Student: The target is bacterial ribosome hibernation promoting factor: MKVELTSRHYEVPDRVKKYVNDEVSKLEKIHSKIVNCKVILDKSKEGEMAEINLHVSQKDFVISETSDDIIKSIDLAVAKMERQLKRFKGKRYSNARAINSRENL

The starting antibody Fv, numbered sequentially along its heavy (HC) and light (LC) chains, is: VH: EVQLVQSGAEVKKPGASVKVSCKASGYTFTDNYYHWVRQAPGQGLEWIGYILPKIGYTTYARKFQGRVTMTADTSTSTVYMELSSLRSEDTAVYYCARAEKGSMDELDYWGQGTLVTVSS VL: DVQVTQSPSSLSASVGDRVTITCRSSQSLRRSNGNDYLSWYLHKPGKAPQLLIYEASNRASGVPDRFSGSGSGTDFTLTISSLQPEDFATYYCQQLKKSPYTFGQGTKVEIK

Predicted starting complex, target first:
């Protein structure tokens, strides 16, 4: 899996860069066909934001979490992404629901 | 099972430093956040900060910025809080508390507390 | 800083009474995911604080079901449905939305 890290409005310390790579790489244990992962870190007056954009086969997953601390936001975003990947994997194996690929819109 | 065992009581003079330890039992030490909270005599609880030992990441309350340092030793599963330039108002019971990663706002296990007395 | 204020500062009650403690925040404690970041603790002299409620309404593991949390935004309530002798303690709320993660001033519950 290829991981790209982009930051906005602050310079990311090396240990935060390593943390992002380590935590996001754990997502491959859930789904082996992750093509790439883009992580955006941002600091604004609204808070400290972490966005994870994950490309899996033909589907993109985008999770954005904002909190008072960048590490907290990374943890929240990774946890939510894990839940979405497990749900996606479960749907794929449970039955042939691919025709109704949209959520109930 | 997670247990947090803190170092013993300390008596210090004004201007000194104190380093309180908090030893965790459990294999997931580095996957947890450790908060420090104190209670001065007759006062409520006061949050000091936290550390994520996995990467040595710390966040301190502004009031303590510049006087507090939190560290961790993963080989002994121990977190430390050092408070410098002690004053009489730093007299308090100091607690460490754990939060799991993913539940970082759930301080579910607490140490027994360490009394630090600052007197001339 | 986010201020949290508890009411009352103290109360006296009998075993079996329903006890209600309120916590008011100077700012909304909701986050982008809709959770309210407020915890409740029980604290007895000479003992460590004990987590009762997290995320405003979730009972921590091992906490009796007579303890419940409710409210959202800026106004929160801890309820003890039937006070027991072991519930004599000081209770604290804590906001965990914005550092520093401030506590309320405490509410002392005394058993008559």
């Amino acid at each position: 899996m290829k991981v790209e890290l982009t930051s906005r409005h602050y310079e990311v310390p090396d240990r935060v860069k390593k943390y992002v790579n380590d935590e996001v790489s754990k997502l491959e244990k859930i789904h082996s066909k992750i093509v790439n992962c883009k992580v955006i870190l941002d600091k604004s007056k609204e808070g400290e934001m972490a966005e994870i954009n994950l490309h899996v086969s033909q589907k993109d997953f985008v999770i954005s979490e904002t909190s008072d601390d960048i590490i907290k936001s990374i943890d929240l975003a990774v946890a939510k992404m894990e839940r979405q990947l497990k749900r996606f994997k479960g749907k794929r194996y449970s039955n042939a629901r691919a025709i109704n690929s949209r959520e109930n819109l | 099972e997670v247990q947090l065992v803190q170092s013993g009581a300390e008596v210090k003079k004004p201007g000194a430093s104190v380093k309180v330890s908090c030893k965790a039992s459990g294999y997931t030490f580095t996957d947890n956040y450790y908060h420090w909270v104190r209670q001065a005599p007759g006062q409520g609880l006061e949050w000091i900060g936290y550390i994520l030992p996995k990467i040595g990441y710390t966040t301190y309350a502004r009031k303590f910025q510049g006087r507090v340092t939190m560290t961790a030793d993963t080989s002994t599963s121990t977190v430390y809080m050092e408070l410098s330039s002690l004053r009489s108002e730093d007299t308090a019971v100091y607690y460490c508390a754990r939060a799991e990663k993913g539940s970082m706002d759930e301080l579910d296990y607490w140490g027994q507390g360490t009394l630090v007395t600052v007197s001339s | 800083d986010v201020q949290v204020t508890q009411s009352p500062s103290s109360l006296s009650a009998s075993v079996g009474d329903r006890v209600t403690i309120t916590c008011r925040s100077s700012q909304s404690l909701r986050r982008s995911n809709g959770n309210d970041y407020l915890s409740w603790y029980l604290h007895k002299p000479g003992k460590a604080p004990q987590l009762l409620i997290y995320e405003a309404s979730n009972r921590a593991s091992g906490v009796p079901d007579r303890f419940s949390g409710s409210g959202s935004g800026t106004d929160f309530t801890l309820t003890i449905s039937s006070l027991q002798p072991e519930d004599f303690a000081t209770y604290y709320c804590q906001q965990l939305k914005k550092s520093p993660y401030t506590f309320g001033q405490g509410t002392k519950v005394e058993i008559k």

Tutor: All the structures and binding outcomes we discuss are predicted, not measured.

Student: What does the first trial, HC K101N + LC N33Y + LC L96S, do?

Tutor: Computed binding stays level, so the start remains the baseline. HC N101 trades a salt bridge with target E23 for hydrogen bonds to target Y19, E23 and K26. LC Y33 reaches target K80 and R83, and LC S96 keeps the backbone bond to target K72. LC Y101 loses target D68, so gains and losses may cancel.

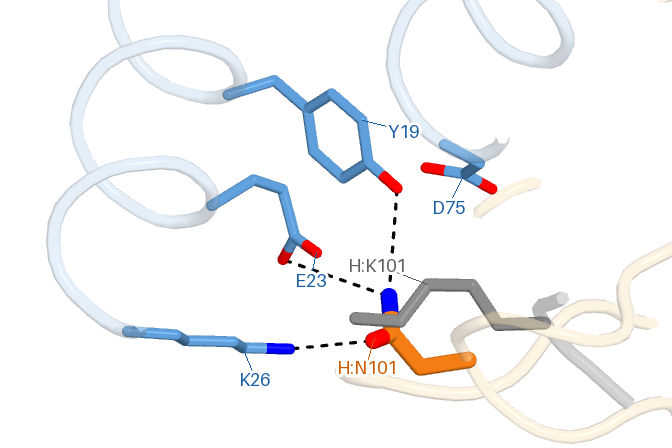
HC K101N near target Y19, E23, K26 and D75, with the old side chain gray, the new orange and target residues blue. In every panel, a dashed line is a polar contact in that particular model; the text follows the consensus of the predictions, so the two can differ.

Student: And HC I55E + LC S32Y + LC K98R?

Tutor: Computed binding goes down. In CDR-H2, HC I55 lies against target Y19 and I71 and makes a backbone bond to target R15. Glutamate keeps only the tyrosine contact and sits near target D22. Charge repulsion is a plausible cause, though the LC edits may contribute.

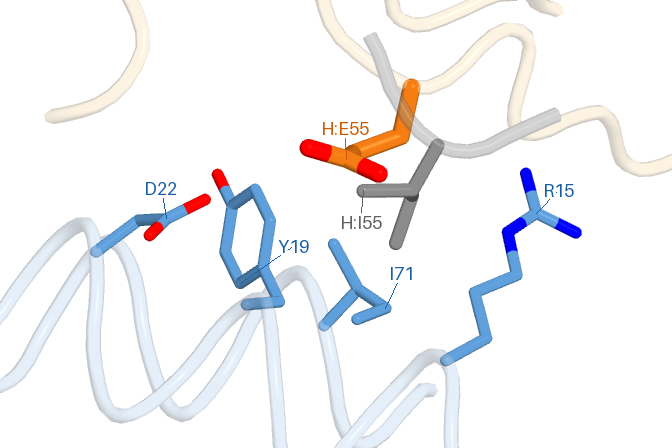
HC I55E with target R15, Y19, D22 and I71.

Student: What about HC Y57V + HC K101H + LC S99Y?

Tutor: Computed binding goes down sharply. The old residues hold target D69, E23 and D68, respectively. The variant cannot be placed reliably, so its contacts offer no explanation.

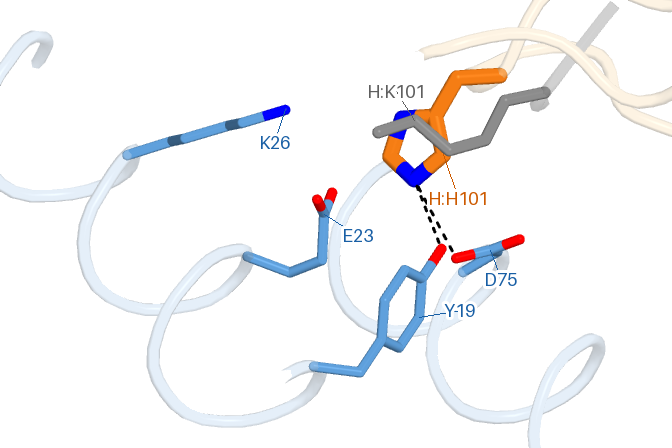
HC K101H with target Y19, E23, K26 and D75.

Student: How does HC I55F + HC G102A + HC D105S fare?

Tutor: Computed binding goes up, making this the baseline. The larger HC F55 ring keeps isoleucine's contacts and adds target V16. In CDR-H3, HC A102 grazes the target, HC S105 makes no lasting contact, and HC K101 gains a salt bridge to target D75. The trial isolates none of these effects.

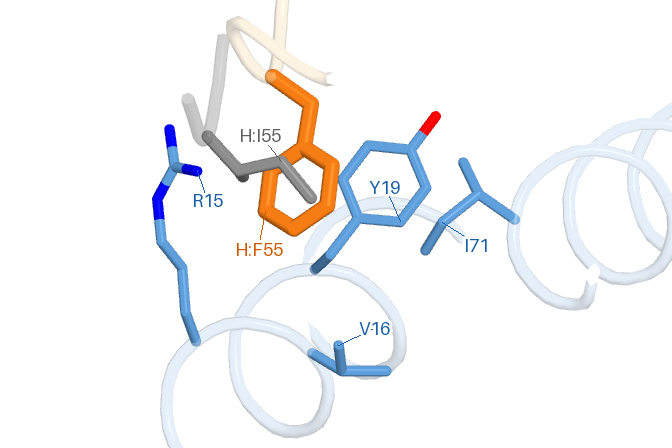
HC I55F with target R15, V16, Y19 and I71.

Student: What happens with HC Y57V alone?

Tutor: Computed binding goes far down. This CDR-H2 tyrosine hydrogen-bonds to target D69 and rests against target D69 and I71. With valine, no dependable complex emerges, probably because it lacks both the reach and the hydroxyl.

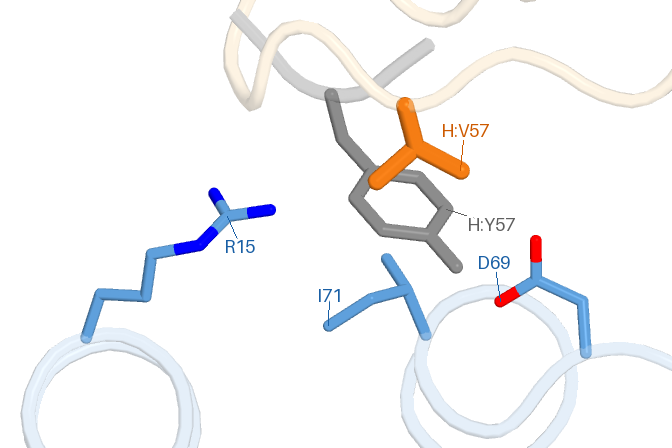
HC Y57V with target R15, D69 and I71.

Student: And HC A102Y + LC N33H + LC Y101R?

Tutor: That sends computed binding down. HC Y102 gains contact with target D75 and A79, while LC H33 holds nothing steadily. In CDR-L3, LC Y101 hydrogen-bonds to target D68 and K72, whereas arginine only pairs with the aspartate. Losing that link may outweigh the new contacts.

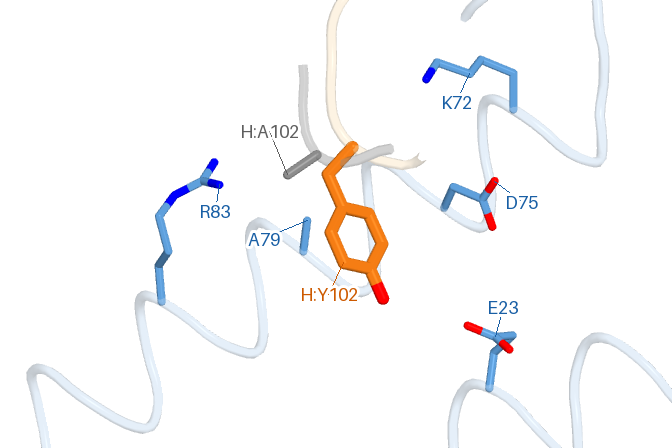
HC A102Y with target E23, K72, D75, A79 and R83.

Student: What does HC A102D do?

Tutor: Computed binding hardly moves, and alanine stays. The aspartate forms a salt bridge with target R83, but HC K101 loses its bonds to target Y19 and D75, perhaps an even exchange.

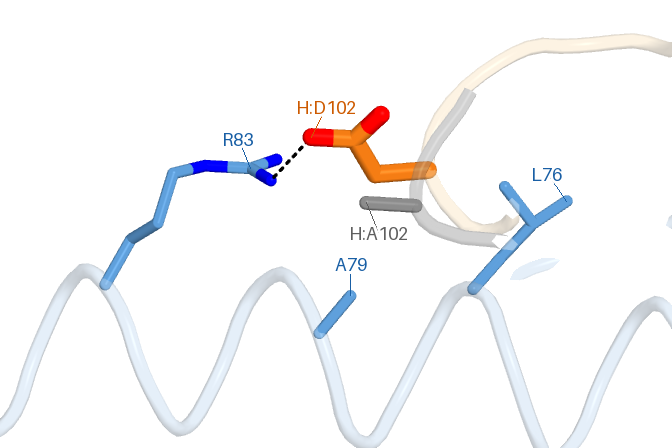
HC A102D with target L76, A79 and R83.

Student: How about HC F55L + HC Y57V + HC K101S?

Tutor: Computed binding goes down steeply, with no trustworthy arrangement of the complex. All three old side chains touch the target, but HC Y57V alone already causes a large drop, so we learn little about the others.

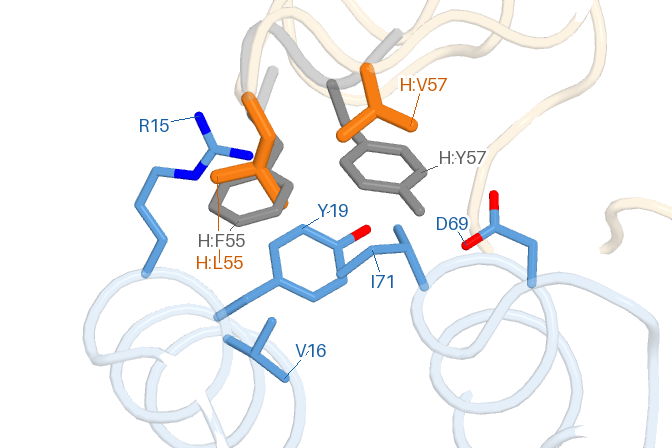
HC F55L + HC Y57V with target R15, V16, Y19, D69 and I71.

Student: And HC Y33E + HC K54N + LC S99H?

Tutor: Here computed binding goes down. In CDR-H1, HC E33 gains a salt bridge to target K72 but gives up tyrosine's packing and its hydrogen bond to target D75. HC N54 replaces a salt bridge to target E23 with hydrogen bonding, and LC H99 adds a bond to target D69. The new polar contacts apparently fail to repay the losses.

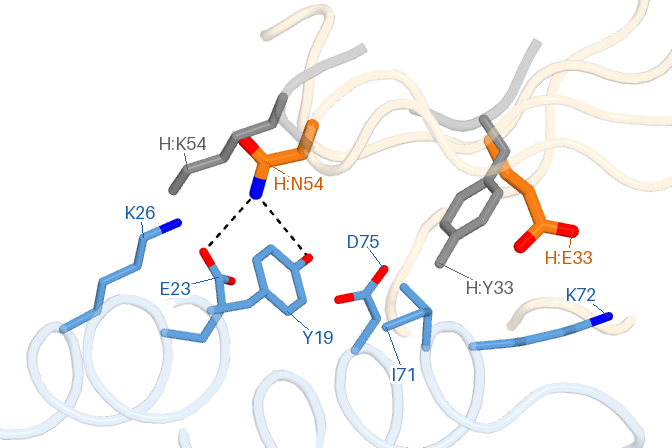
HC Y33E + HC K54N with target Y19, E23, K26, K72 and D75.

Student: What comes of HC Y33R + HC Y57A + LC Y101R?

Tutor: Computed binding goes down a long way, and the binder's placement is uncertain. These edits remove tyrosines bonded to target D75, D69 and D68. Adding positive charge does not seem to replace the fit of those rings on this acidic patch.

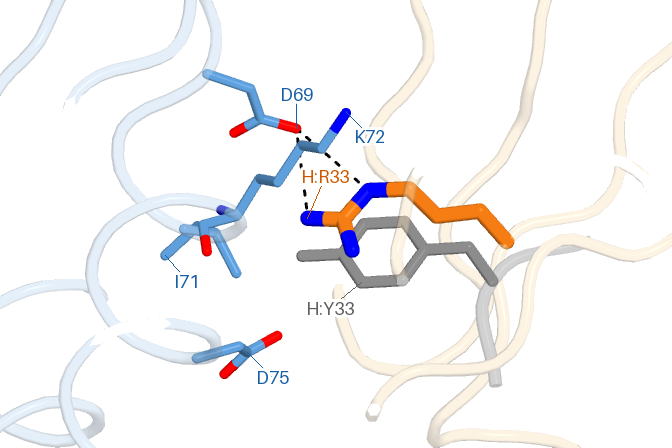
HC Y33R with target D69, I71, K72 and D75.

Student: What about the reversal HC F55I?

Tutor: Computed binding is about the same, and the baseline keeps phenylalanine. Isoleucine loses target V16 but still covers target Y19 and I71. Either hydrophobic residue seems adequate, so the ring alone cannot claim the earlier gain.

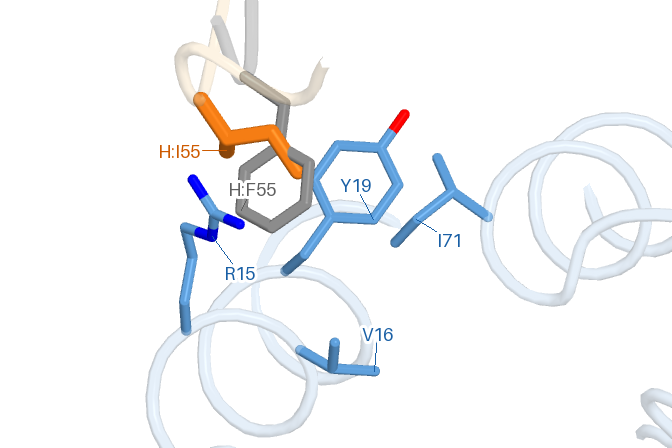
HC F55I with target R15, V16, Y19 and I71.

Student: And LC L96D?

Tutor: Computed binding goes down sharply. This CDR-L3 leucine only brushes target K72. Aspartate makes a backbone bond there, while HC M104 loses contact with target L76. Those changes hardly explain so large a drop. Since serine is tolerated in the first trial, the negative charge may be the problem.

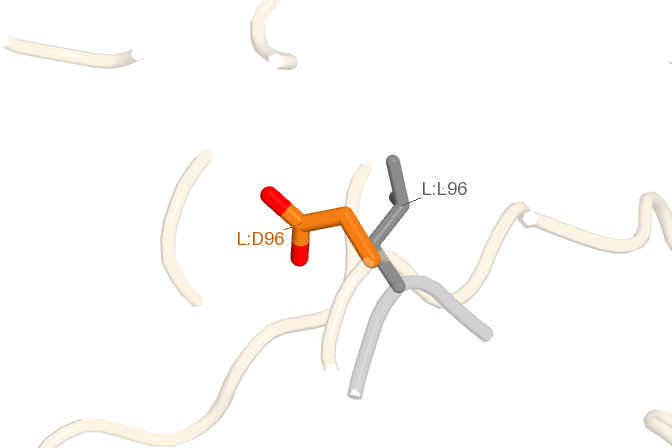
LC L96D, with no target residue near enough to draw.

Student: What does HC M104H give?

Tutor: Computed binding goes up, and the edit joins the baseline. Histidine keeps methionine's packing against target K72 and L76 and adds a hydrogen bond to target D75, which may suit this charged helix face. The binder also shifts, and HC Y50 and HC T59 lose target D69, so the new bond may not be the whole story.

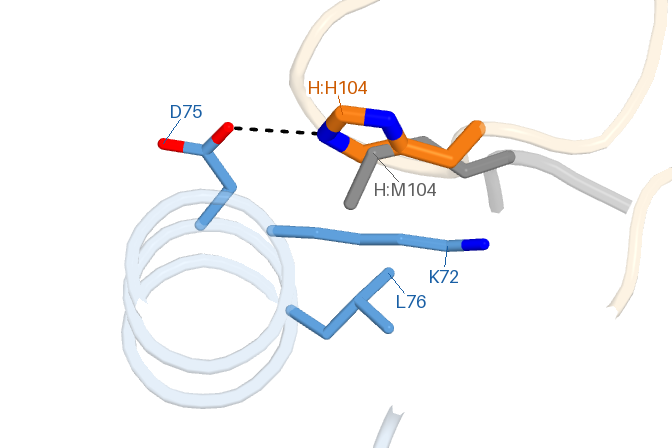
HC M104H with target K72, D75 and L76.

Student: And HC E100L + HC H104G + LC K97F?

Tutor: Computed binding holds steady, as does the baseline. HC G104 loses histidine's bond, LC F97 loses a backbone bond to target K72, and HC L100 has no stable partner. However, HC Y50 and HC T59 regain target D69, possibly compensating.

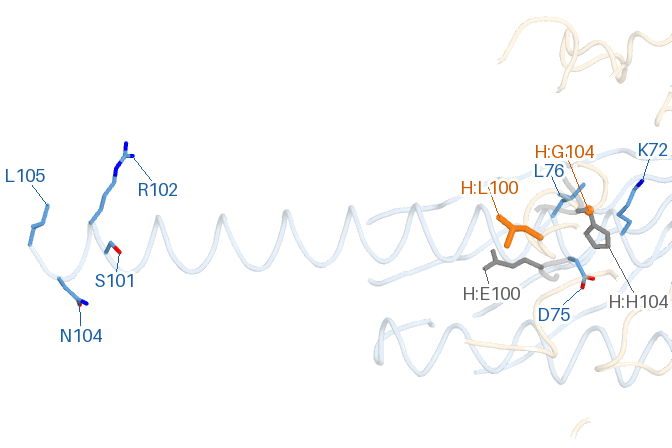
HC E100L + HC H104G with target residues including K72, D75 and L76.

Student: How does LC R31L + LC N35K + LC S99N turn out?

Tutor: Computed binding goes up, and all three edits enter the baseline. In CDR-L1, LC L31 removes a positive charge beside target K72, although LC K35 puts one near target R83. LC N99 keeps the backbone bond to target D68, and HC Y50 and HC T59 recover target D69. Less repulsion at target K72 may help, but no edit is tested alone.

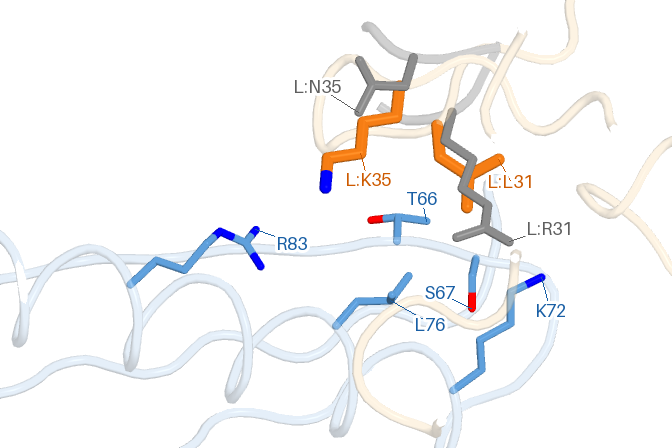
LC R31L + LC N35K with target T66, S67, K72, L76 and R83.

Student: What about HC K54P + HC H104S + LC K98L?

Tutor: Computed binding is essentially unchanged, so the baseline stands. HC P54 loses the salt bridge to target E23 but also removes a like charge near target K26. HC S104 lets go of the target, while HC Y50 and HC S105 pick up target K72, which may make up for it. LC L98 remains marginal.

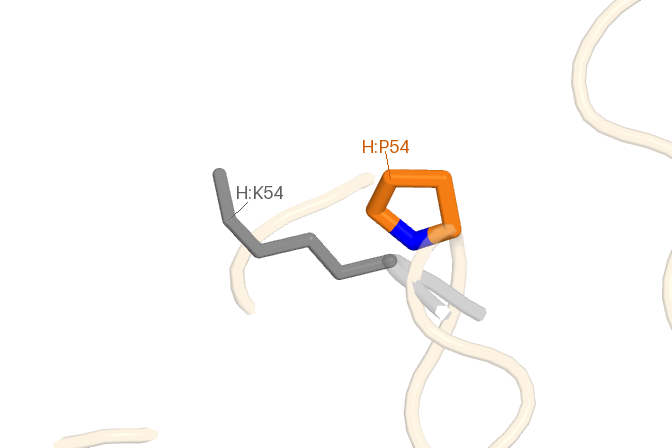
HC K54P, with the old binder overlaid on the new pose and no target residue near enough to draw.

Student: And HC Y57T + HC K101T + LC K35L?

Tutor: Computed binding goes far down. HC T57 loses target D69 and I71, and HC T101 touches target D75 but no longer bonds to target Y19 or E23. LC L35 removes the like charge near target R83 without rescuing the design. The missing tyrosine is the likeliest cause, given HC Y57V.

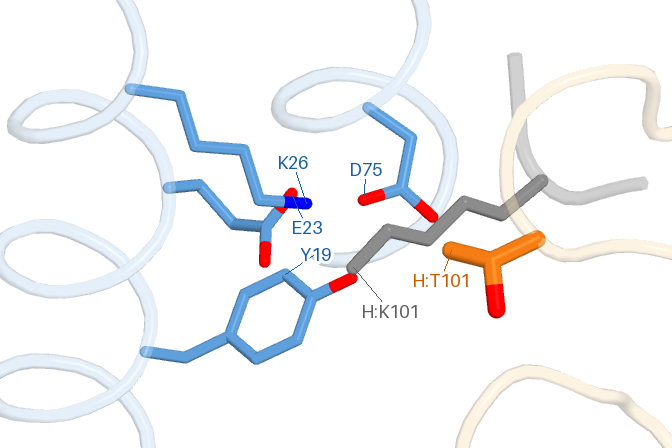
HC K101T with target Y19, E23, K26 and D75.

Student: Which design is best overall?

Tutor: The one carrying HC I55F + HC G102A + HC M104H + HC D105S + LC R31L + LC N35K + LC S99N. Its computed binding is far above the start's, and its interface is confidently predicted: VH: EVQLVQSGAEVKKPGASVKVSCKASGYTFTDNYYHWVRQAPGQGLEWIGYILPKFGYTTYARKFQGRVTMTADTSTSTVYMELSSLRSEDTAVYYCARAEKASHSELDYWGQGTLVTVSS VL: DVQVTQSPSSLSASVGDRVTITCRSSQSLRLSNGKDYLSWYLHKPGKAPQLLIYEASNRASGVPDRFSGSGSGTDFTLTISSLQPEDFATYYCQQLKKNPYTFGQGTKVEIK

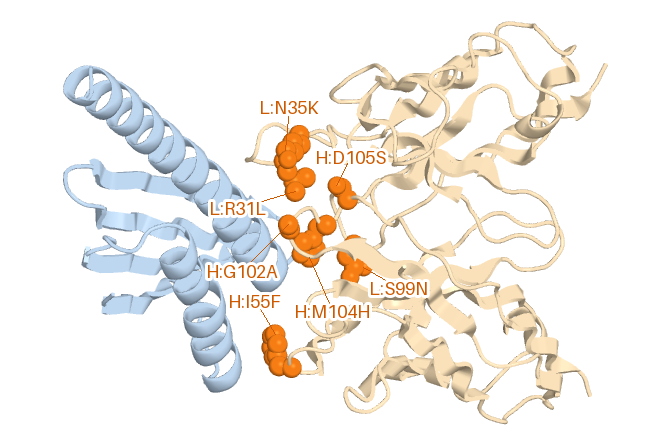
The final complex, with the target pale blue, the binder pale orange and side chains changed from the start as orange spheres.

Student: So what does this target want from a binder?

Tutor: The predictions favor tyrosines that both pack and hydrogen-bond at its aspartates. The clearest is HC Y57 on target D69, since every trial replacing it lowers computed binding greatly. HC Y33 on target D75 and LC Y101 on target D68 also look worth keeping, though that evidence comes from combined edits.

They also favor phenylalanine or isoleucine at HC 55, against target Y19 and I71. HC K101 suits target E23, although asparagine is tolerated in one combination. Histidine beats methionine at HC 104, yet small residues pass there alongside other edits. A neutral LC 31 may help beside target K72. Avoid aspartate at LC 96 and probably glutamate at HC 55, and be wary of trading an interface tyrosine for a salt bridge.